The starting design was a 66-residue minibinder, modelled with one strand paired along an exposed strand of its target, a bacterial Roadblock/LAMTOR2 domain-containing protein. Every structure and binding outcome described here was computed rather than measured.

Target sequence: MPFNYLLTNLLVDVPEAVGAIFLDDEGEAVDWVTRHNDPFDLKVEGAYHSIFIRRLVVITRDNDLGPLRHYIIKGDGLTSLTHTLPDGYYLVLILDRPAFLGQAVFYLERAAGILARELA

Starting design: MKLLDKLIIKDKEGVEKARKFGGKPGKILLNGSAGVNIFNVYYDEEKDEMVFKRIDITEEQFDKEN

A model of the two together, with the target as the first chain:
């Protein structure tokens, strides 16, 4: 299945999102979709999340938080949601304005489930 | 089960990009199979570290912030 189609549907389902990116365990983009005309920034954002996810997976395991499923980072102006996938792959959804995070998480989890099956 | 009070990440490039991406100190929610933990996130310039300090807010409160 083309990953671009899946990521595009994720952006349709989450109107507040400005980009979605699917990355391998080294932080390299497998595929991505953006509402912006500057795709380079999205891939760089995704690669920096590889640093976070590797450390967060270890920390959550070592501190009795259980296997990490997803994390959400909020700062001024942006919210990012990152979901884990098999074999160290991961999916990042970036929002540029306030959203109902429960809804965003629901669609992120659905997309992650589809990707996980493709990776199995 | 041990409550996690503080996390330290020392990768400067990742820390600086995350700070720029999220702006000034923000919040992170970690969803693991054993539960949800929410932290205030700070960049400590003297130690070149990103620091996560656990806070006791609900997921609903986290969702409504910012």
């Amino acid at each position: 299945m083309p990953f671009n189609y899946l990521l595009t549907n994720l952006l349709v389902d989450v109107p507040e999102a400005v980009g979605a990116i699917f990355l391998d365990d080294e932080g390299e983009a497998v595929d991505w979709v953006t509402r912006h005309n500057d795709p380079f920034d999205l891939k760089v954002e995704g690669a920096y999340h590889s640093i976070f996810i590797r450390r967060l997976v270890v920390i959550t395991r070592d501190n009795d938080l259980g296997p990490l499923r997803h994390y959400i980072i909020k700062g001024d102006g942006l919210t990012s949601l990152t979901h884990t996938l098999p074999d160290g792959y991961y999916l990042v959804l970036i929002l540029d304005r306030p959203a109902f995070l429960g809804q965003a998480v629901f669609y992120l989890e659905r997309a992650a489930g589809i990707l996980a099956r493709e990776l199995a | 089960m041990k409550l996690l009070d503080k996390l330290i990440i020392k990768d400067k490039e990742g820390v600086e990009k995350a700070r720029k991406f999220g702006g000034k100190p923000g919040k992170i929610l970690l969803n693991g199979s054993a539960g949800v933990n929410i932290f205030n996130v700070y960049y400590d310039e003297e130690k070149d570290e990103m620091v996560f300090k656990r806070i006791d807010i609900t997921e609903e409160q986290f969702d409504k912030e910012n």

The binder's second strand and the following loop, from Lys27 to Ala34, made backbone hydrogen bonds with the target between Leu65 and Lys74. On one side of this pairing, binder Leu7, Ile9, Ala18, Ile28 and Leu30 covered a largely hydrophobic target surface that included Phe52, Leu56, Ile59, Tyr71 and Ile73. The binder's second helix lay beside target Ile72, Lys74 and Leu101.

The first design changed binder glycine 32 to threonine and, according to the prediction, bound better than the start. Glycine, at the end of the second strand, had only grazed the neighbouring target loop. Threonine rested against target Thr60, Leu65, Pro67 and Leu68 and hydrogen-bonded to the Leu65 backbone, so its combination of methyl and hydroxyl groups probably suited the site. The change was kept.

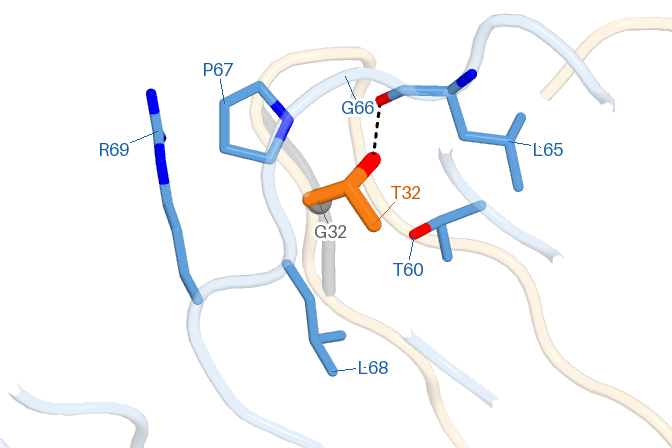
Glycine 32 (gray) to threonine (orange), with target Thr60 and Leu65 through Arg69 in blue. These views use one predicted model apiece and draw its polar contacts as dashes; some don't hold up in repeat predictions, and the text doesn't count them.

Changing phenylalanine 62 to glutamate was predicted to be highly unfavorable and was dropped. From the binder's second helix, the ring had lain against target Ile72, Lys74 and Leu101. The variant could not be placed reliably, leaving its contacts unknown, but a carboxylate would plausibly be costly to bury among these aliphatic groups.

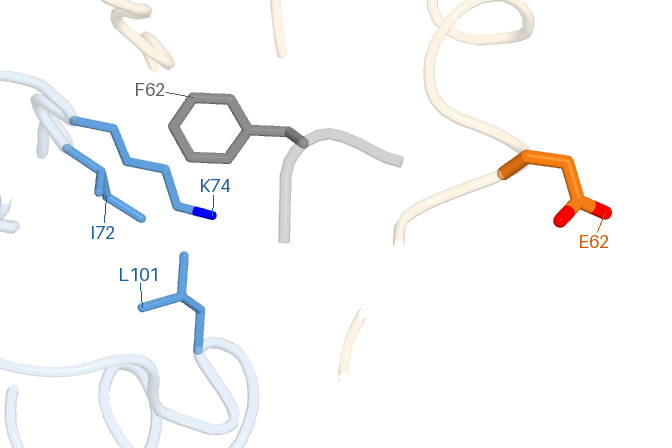
Phenylalanine 62 to glutamate, laid onto the earlier pose beside target Ile72, Lys74 and Leu101.

Incorporating leucine 4 to serine left the expected affinity about level with the best design so far. This binder loop residue lost most of its contact with target Asn63, while binder Leu3 gained one with target Leu65, perhaps in compensation. Leucine was retained.

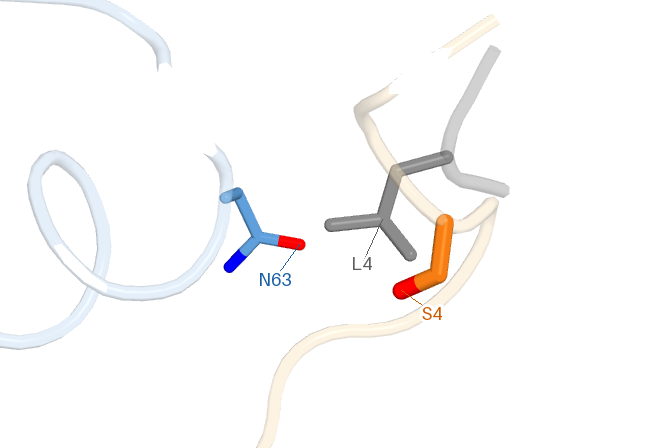
Leucine 4 to serine, beside target Asn63.

When the binder took on leucine 30 to alanine, the result was weaker predicted binding. Leucine had reached from the second strand to target Leu56 and Tyr71, whereas alanine only brushed Leu68, His70 and Tyr71. Binder Asp63 also lost its hydrogen bond to target Leu101. The shorter side chain probably left hydrophobic space unfilled, and it was not adopted.

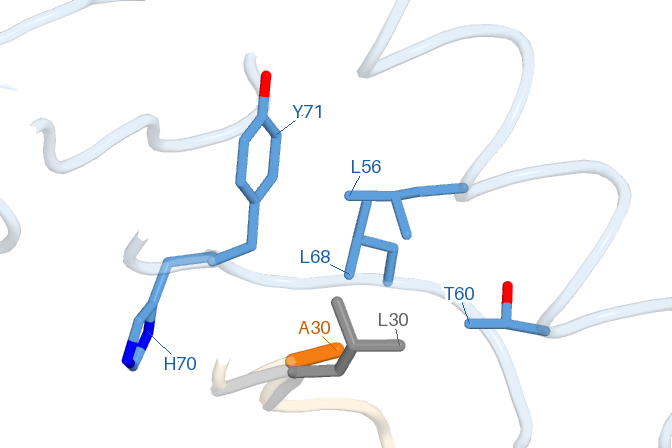
Leucine 30 to alanine, with target Leu56, Leu68, His70 and Tyr71.

With glycine 22 changed to isoleucine, the modelled binder appeared to hold the target more tightly and became the best design so far. This first-helix position, previously without a stable contact, now met target Phe52 and Ile73, although binder Thr32 drew away from target Thr60. Added hydrophobic contact may have helped, as may simply replacing a flexible glycine in a helix.

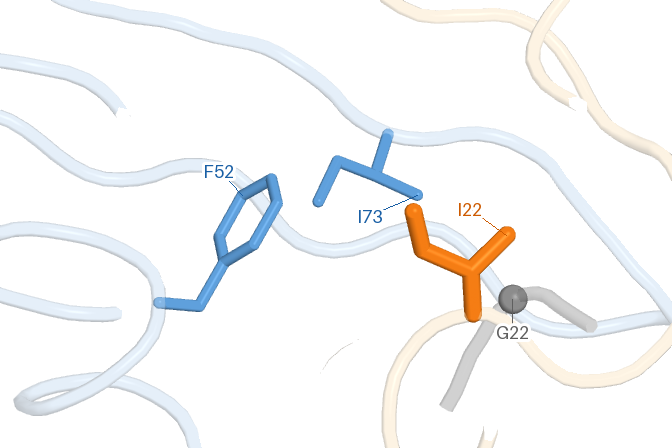
Glycine 22 to isoleucine, with target Phe52 and Ile73.

As for lysine 17 to arginine together with phenylalanine 62 to alanine, computed binding became far worse, and neither was kept. Arginine lay against target Tyr48 and Ile51, as lysine had. Alanine held no lasting contact, and neighbouring binder Asp63 lost its hold on target Lys74 and Leu101. The changes were not separated, but the result agreed with the glutamate design in suggesting that the ring anchored the second helix.

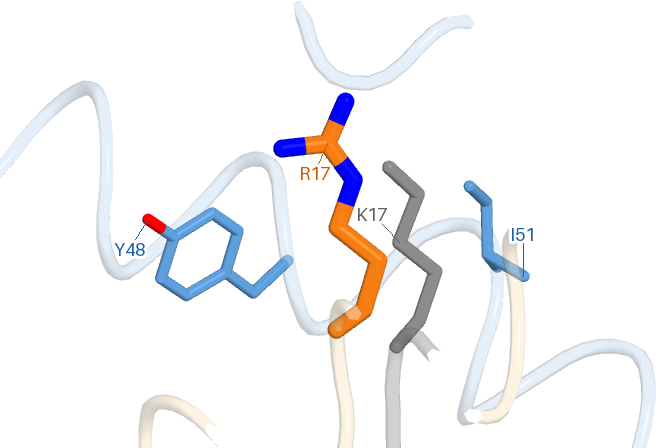
Lysine 17 to arginine, with target Tyr48 and Ile51.

The design combining isoleucine 8 to arginine and leucine 29 to methionine was predicted to bind worse than the best so far and was set aside. Binder position 8 still only skimmed target Ile59, while methionine preserved the backbone bond to target Ile72 and added side-chain contact there. These contacts did not explain the decline.

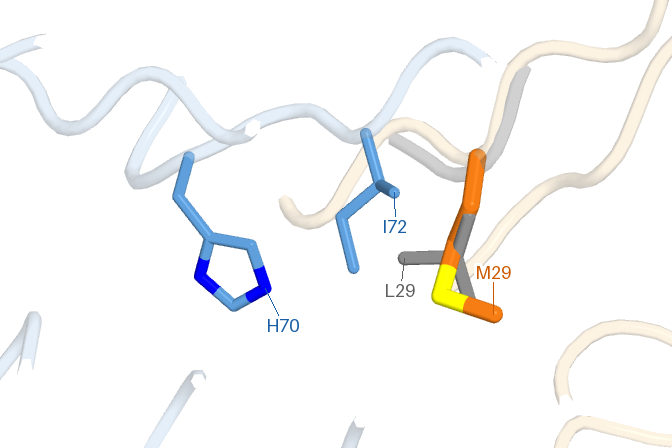
Leucine 29 to methionine, with target His70 and Ile72.

Pairing aspartate 11 to asparagine with alanine 18 to arginine was computed to be unfavorable. In the binder's first helix, arginine exchanged alanine's contact with target Phe52 for one with Tyr48 and a salt bridge to Glu45. Meanwhile, target Arg55 lost its salt bridges to both binder loop residue 11 and binder Glu13. The losses may have outweighed the new charge pair, and both changes were discarded.

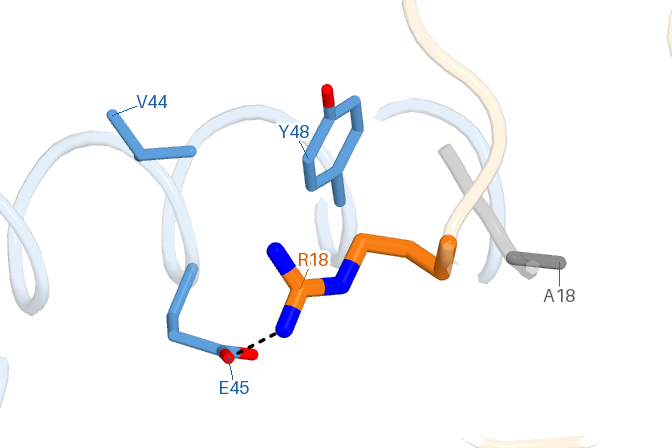
Alanine 18 to arginine, with the old binder laid onto the new pose beside target Val44, Glu45 and Tyr48.

Introducing leucine 29 to glutamine and aspartate 63 to tyrosine did not appreciably alter predicted affinity, and neither was carried forward. Glutamine maintained the strand pairing with target Ile72, a bond made by the backbone. Tyrosine gave up hydrogen bonds to target Lys74 and Leu101 but lay across Leu101 and Gly102, possibly an even trade.

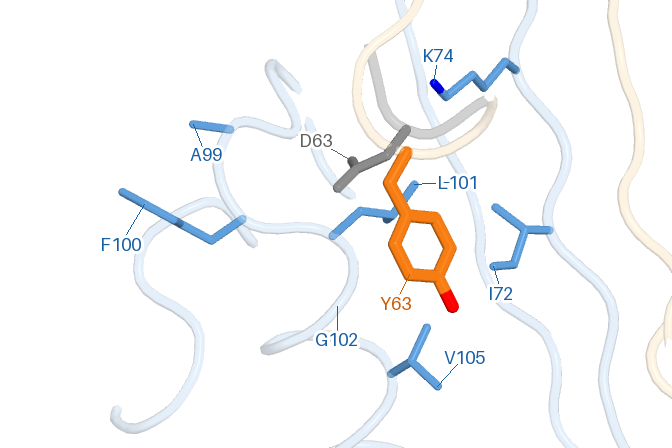
Aspartate 63 to tyrosine, with target Lys74, Phe100, Leu101 and Gly102.

Giving the binder lysine 64 to tryptophan resulted in essentially unchanged modelled binding, so lysine stayed. Either residue at this second-helix position made only glancing contact with target Lys74, and the large ring apparently found nothing to cover.

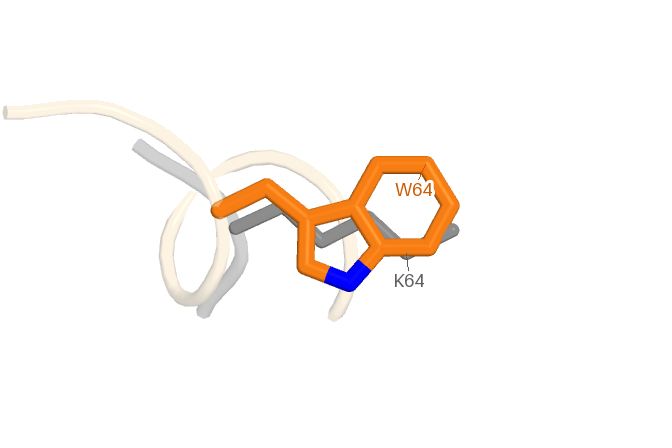
Lysine 64 to tryptophan, with no target residue near enough to be drawn.

With serine 33 changed to aspartate, the binder appeared about as tightly bound in the prediction. This loop residue kept its backbone bond to target Pro67, leaned on that proline and formed a salt bridge with target Arg69. Such pairs often gain little when water competes for the charges, which may have applied here. Serine was retained.

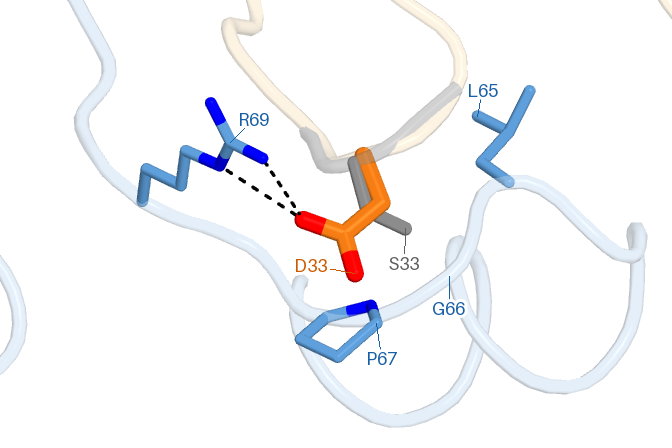
Serine 33 to aspartate, with target Leu65, Gly66, Pro67 and Arg69.

When it came to isoleucine 8 to valine with asparagine 31 to glutamate, predicted binding stayed about where it was, and neither was adopted. Valine remained at the margin of target Ile59. Glutamate conserved the backbone bonds to target Arg69 and His70, adding a salt bridge to the former and a hydrogen bond to the latter. It also approached target Glu109, whose like charge may have cancelled any benefit.

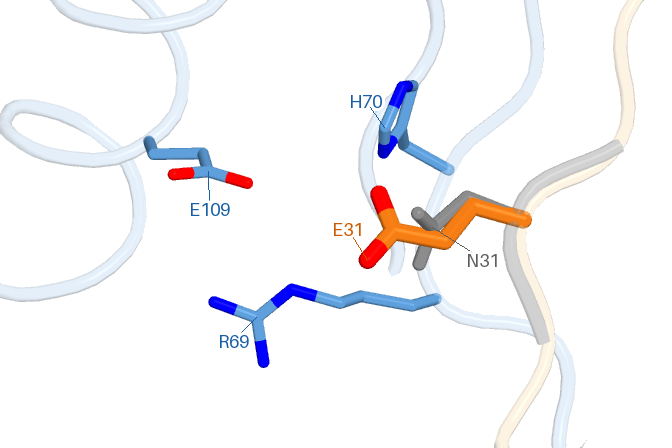
Asparagine 31 to glutamate, with target Arg69, His70 and Glu109.

According to the prediction, the phenylalanine 21 to leucine variant bound better than the best design so far, which it replaced. Leucine, in the first helix, kept the contacts with target His49 and Phe52, lost Ile73 and gained Glu45 and Tyr48. Binder Thr32 also regained target Thr60. The smaller, branched side chain may have fitted the target helix more comfortably than the flat ring.

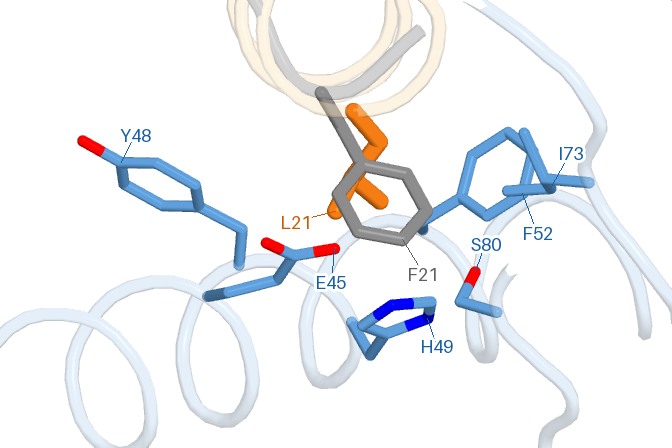
Phenylalanine 21 to leucine, with target Glu45, Tyr48, His49, Phe52 and Ile73.

Changing isoleucine 9 to tryptophan was unfavorable for computed binding and was not kept. From the first strand, tryptophan reached target Leu56 and Ile59 in addition to Phe52 and Arg55. However, binder Leu7, Asp11 and Thr32 lost packing against target Asn63, Arg55 and Pro67, respectively, suggesting that the bulky ring disturbed the surrounding fit.

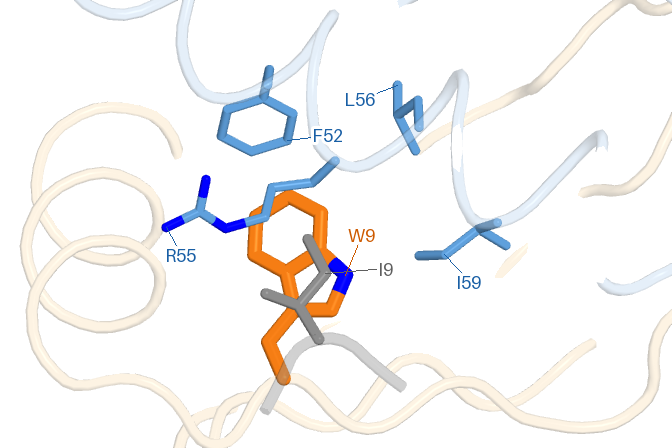
Isoleucine 9 to tryptophan, with target Phe52, Arg55, Leu56 and Ile59.

Incorporating isoleucine 22 to threonine made little difference to expected affinity, and isoleucine remained. Threonine lost the contact with target Phe52 and only brushed Ile73, Gly75 and Asp76. Close hydrophobic contact here therefore seemed dispensable, at least alongside binder Leu21, and the earlier gain may have owed more to removing glycine.

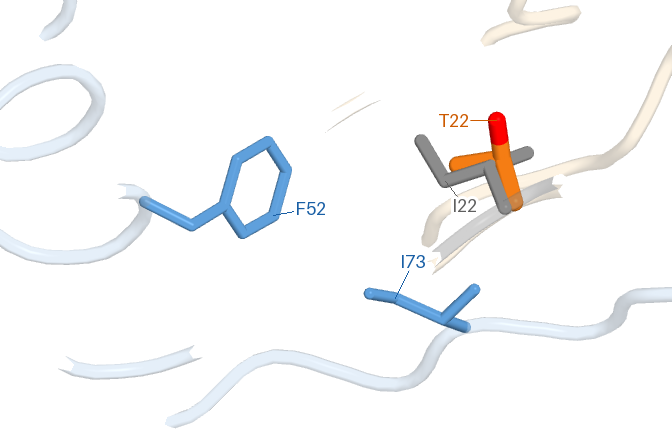
Isoleucine 22 to threonine, with target Phe52 and Ile73.

When the binder took on leucine 7 to methionine and isoleucine 28 to phenylalanine, predicted binding improved, and both were carried forward. Methionine, in the first strand, stayed on target Ile59 and exchanged Asn63 for Leu56. Phenylalanine, in the second, added target Leu56 to its position's contacts with Phe52, Tyr71 and Ile73. Together they probably filled this hydrophobic surface better, although binder Leu30 lost contact with target Leu56 and Tyr71. Neither could be credited alone.

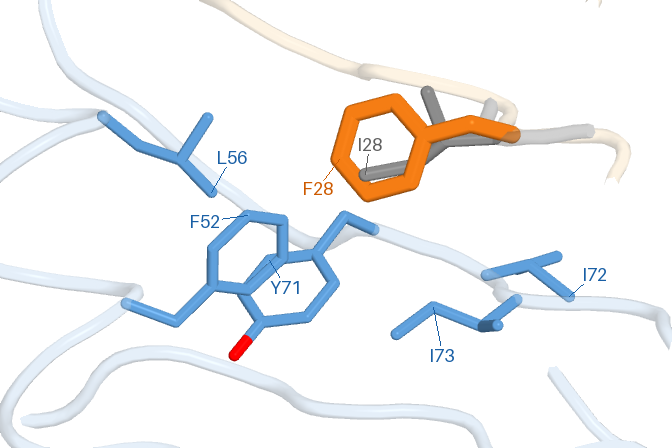
Isoleucine 28 to phenylalanine, with target Phe52, Leu56, Tyr71 and Ile73.

With lysine 17 changed to alanine and proline 25 to lysine, the modelled binder appeared to bind more tightly, and both were kept. Alanine still met target Tyr48 and Ile51, and binder position 25 remained peripheral to target Gly75 and Asp76, so the local contacts explained little. Elsewhere, binder Leu21 reached target Ile73, while binder Ile22 and Asp63 gained hydrogen bonds to the backbones of target Asp76 and Gly102, respectively, perhaps through a small resettling.

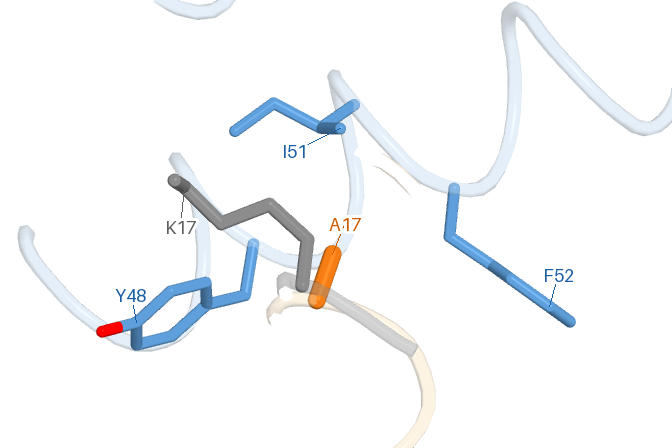
Lysine 17 to alanine, with target Tyr48, Ile51 and Phe52.

This design was the best overall, with a confidently modelled interface and far better predicted binding than the start. It carried Met7, Ala17, Leu21, Ile22, Lys25, Phe28 and Thr32.

Final design: MKLLDKMIIKDKEGVEAARKLIGKKGKFLLNTSAGVNIFNVYYDEEKDEMVFKRIDITEEQFDKEN

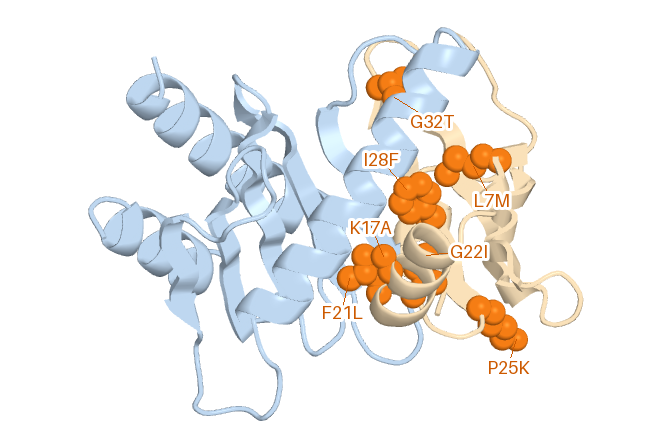
The final complex, with the target pale blue, the binder pale orange and side chains that differ from the start as orange spheres.

Taken together, the predictions favored a binder whose residues 27 to 34 paired with the target's exposed backbone, with threonine at 32 to engage the loop around target Leu65. They favored hydrophobic side chains over target Phe52, Leu56, Ile59, Tyr71 and Ile73: methionine at binder position 7 together with phenylalanine at 28, isoleucine at 9, and leucine at 21 and 30. Position 22 accepted isoleucine or threonine. Phenylalanine at 62 appeared to supply a second anchor against target Ile72, Lys74 and Leu101, and the best design kept acidic residues at 11 and 13 beside target Arg55.

The predictions weighed most heavily against removing the ring at binder position 62. They also disfavored glycine at 22 or 32, alanine at 30, tryptophan at 9, and the combinations of Arg8 with Met29 and Asn11 with Arg18. Designs that added salt bridges to target Arg69, or bulk at binder position 64, brought no predicted advantage.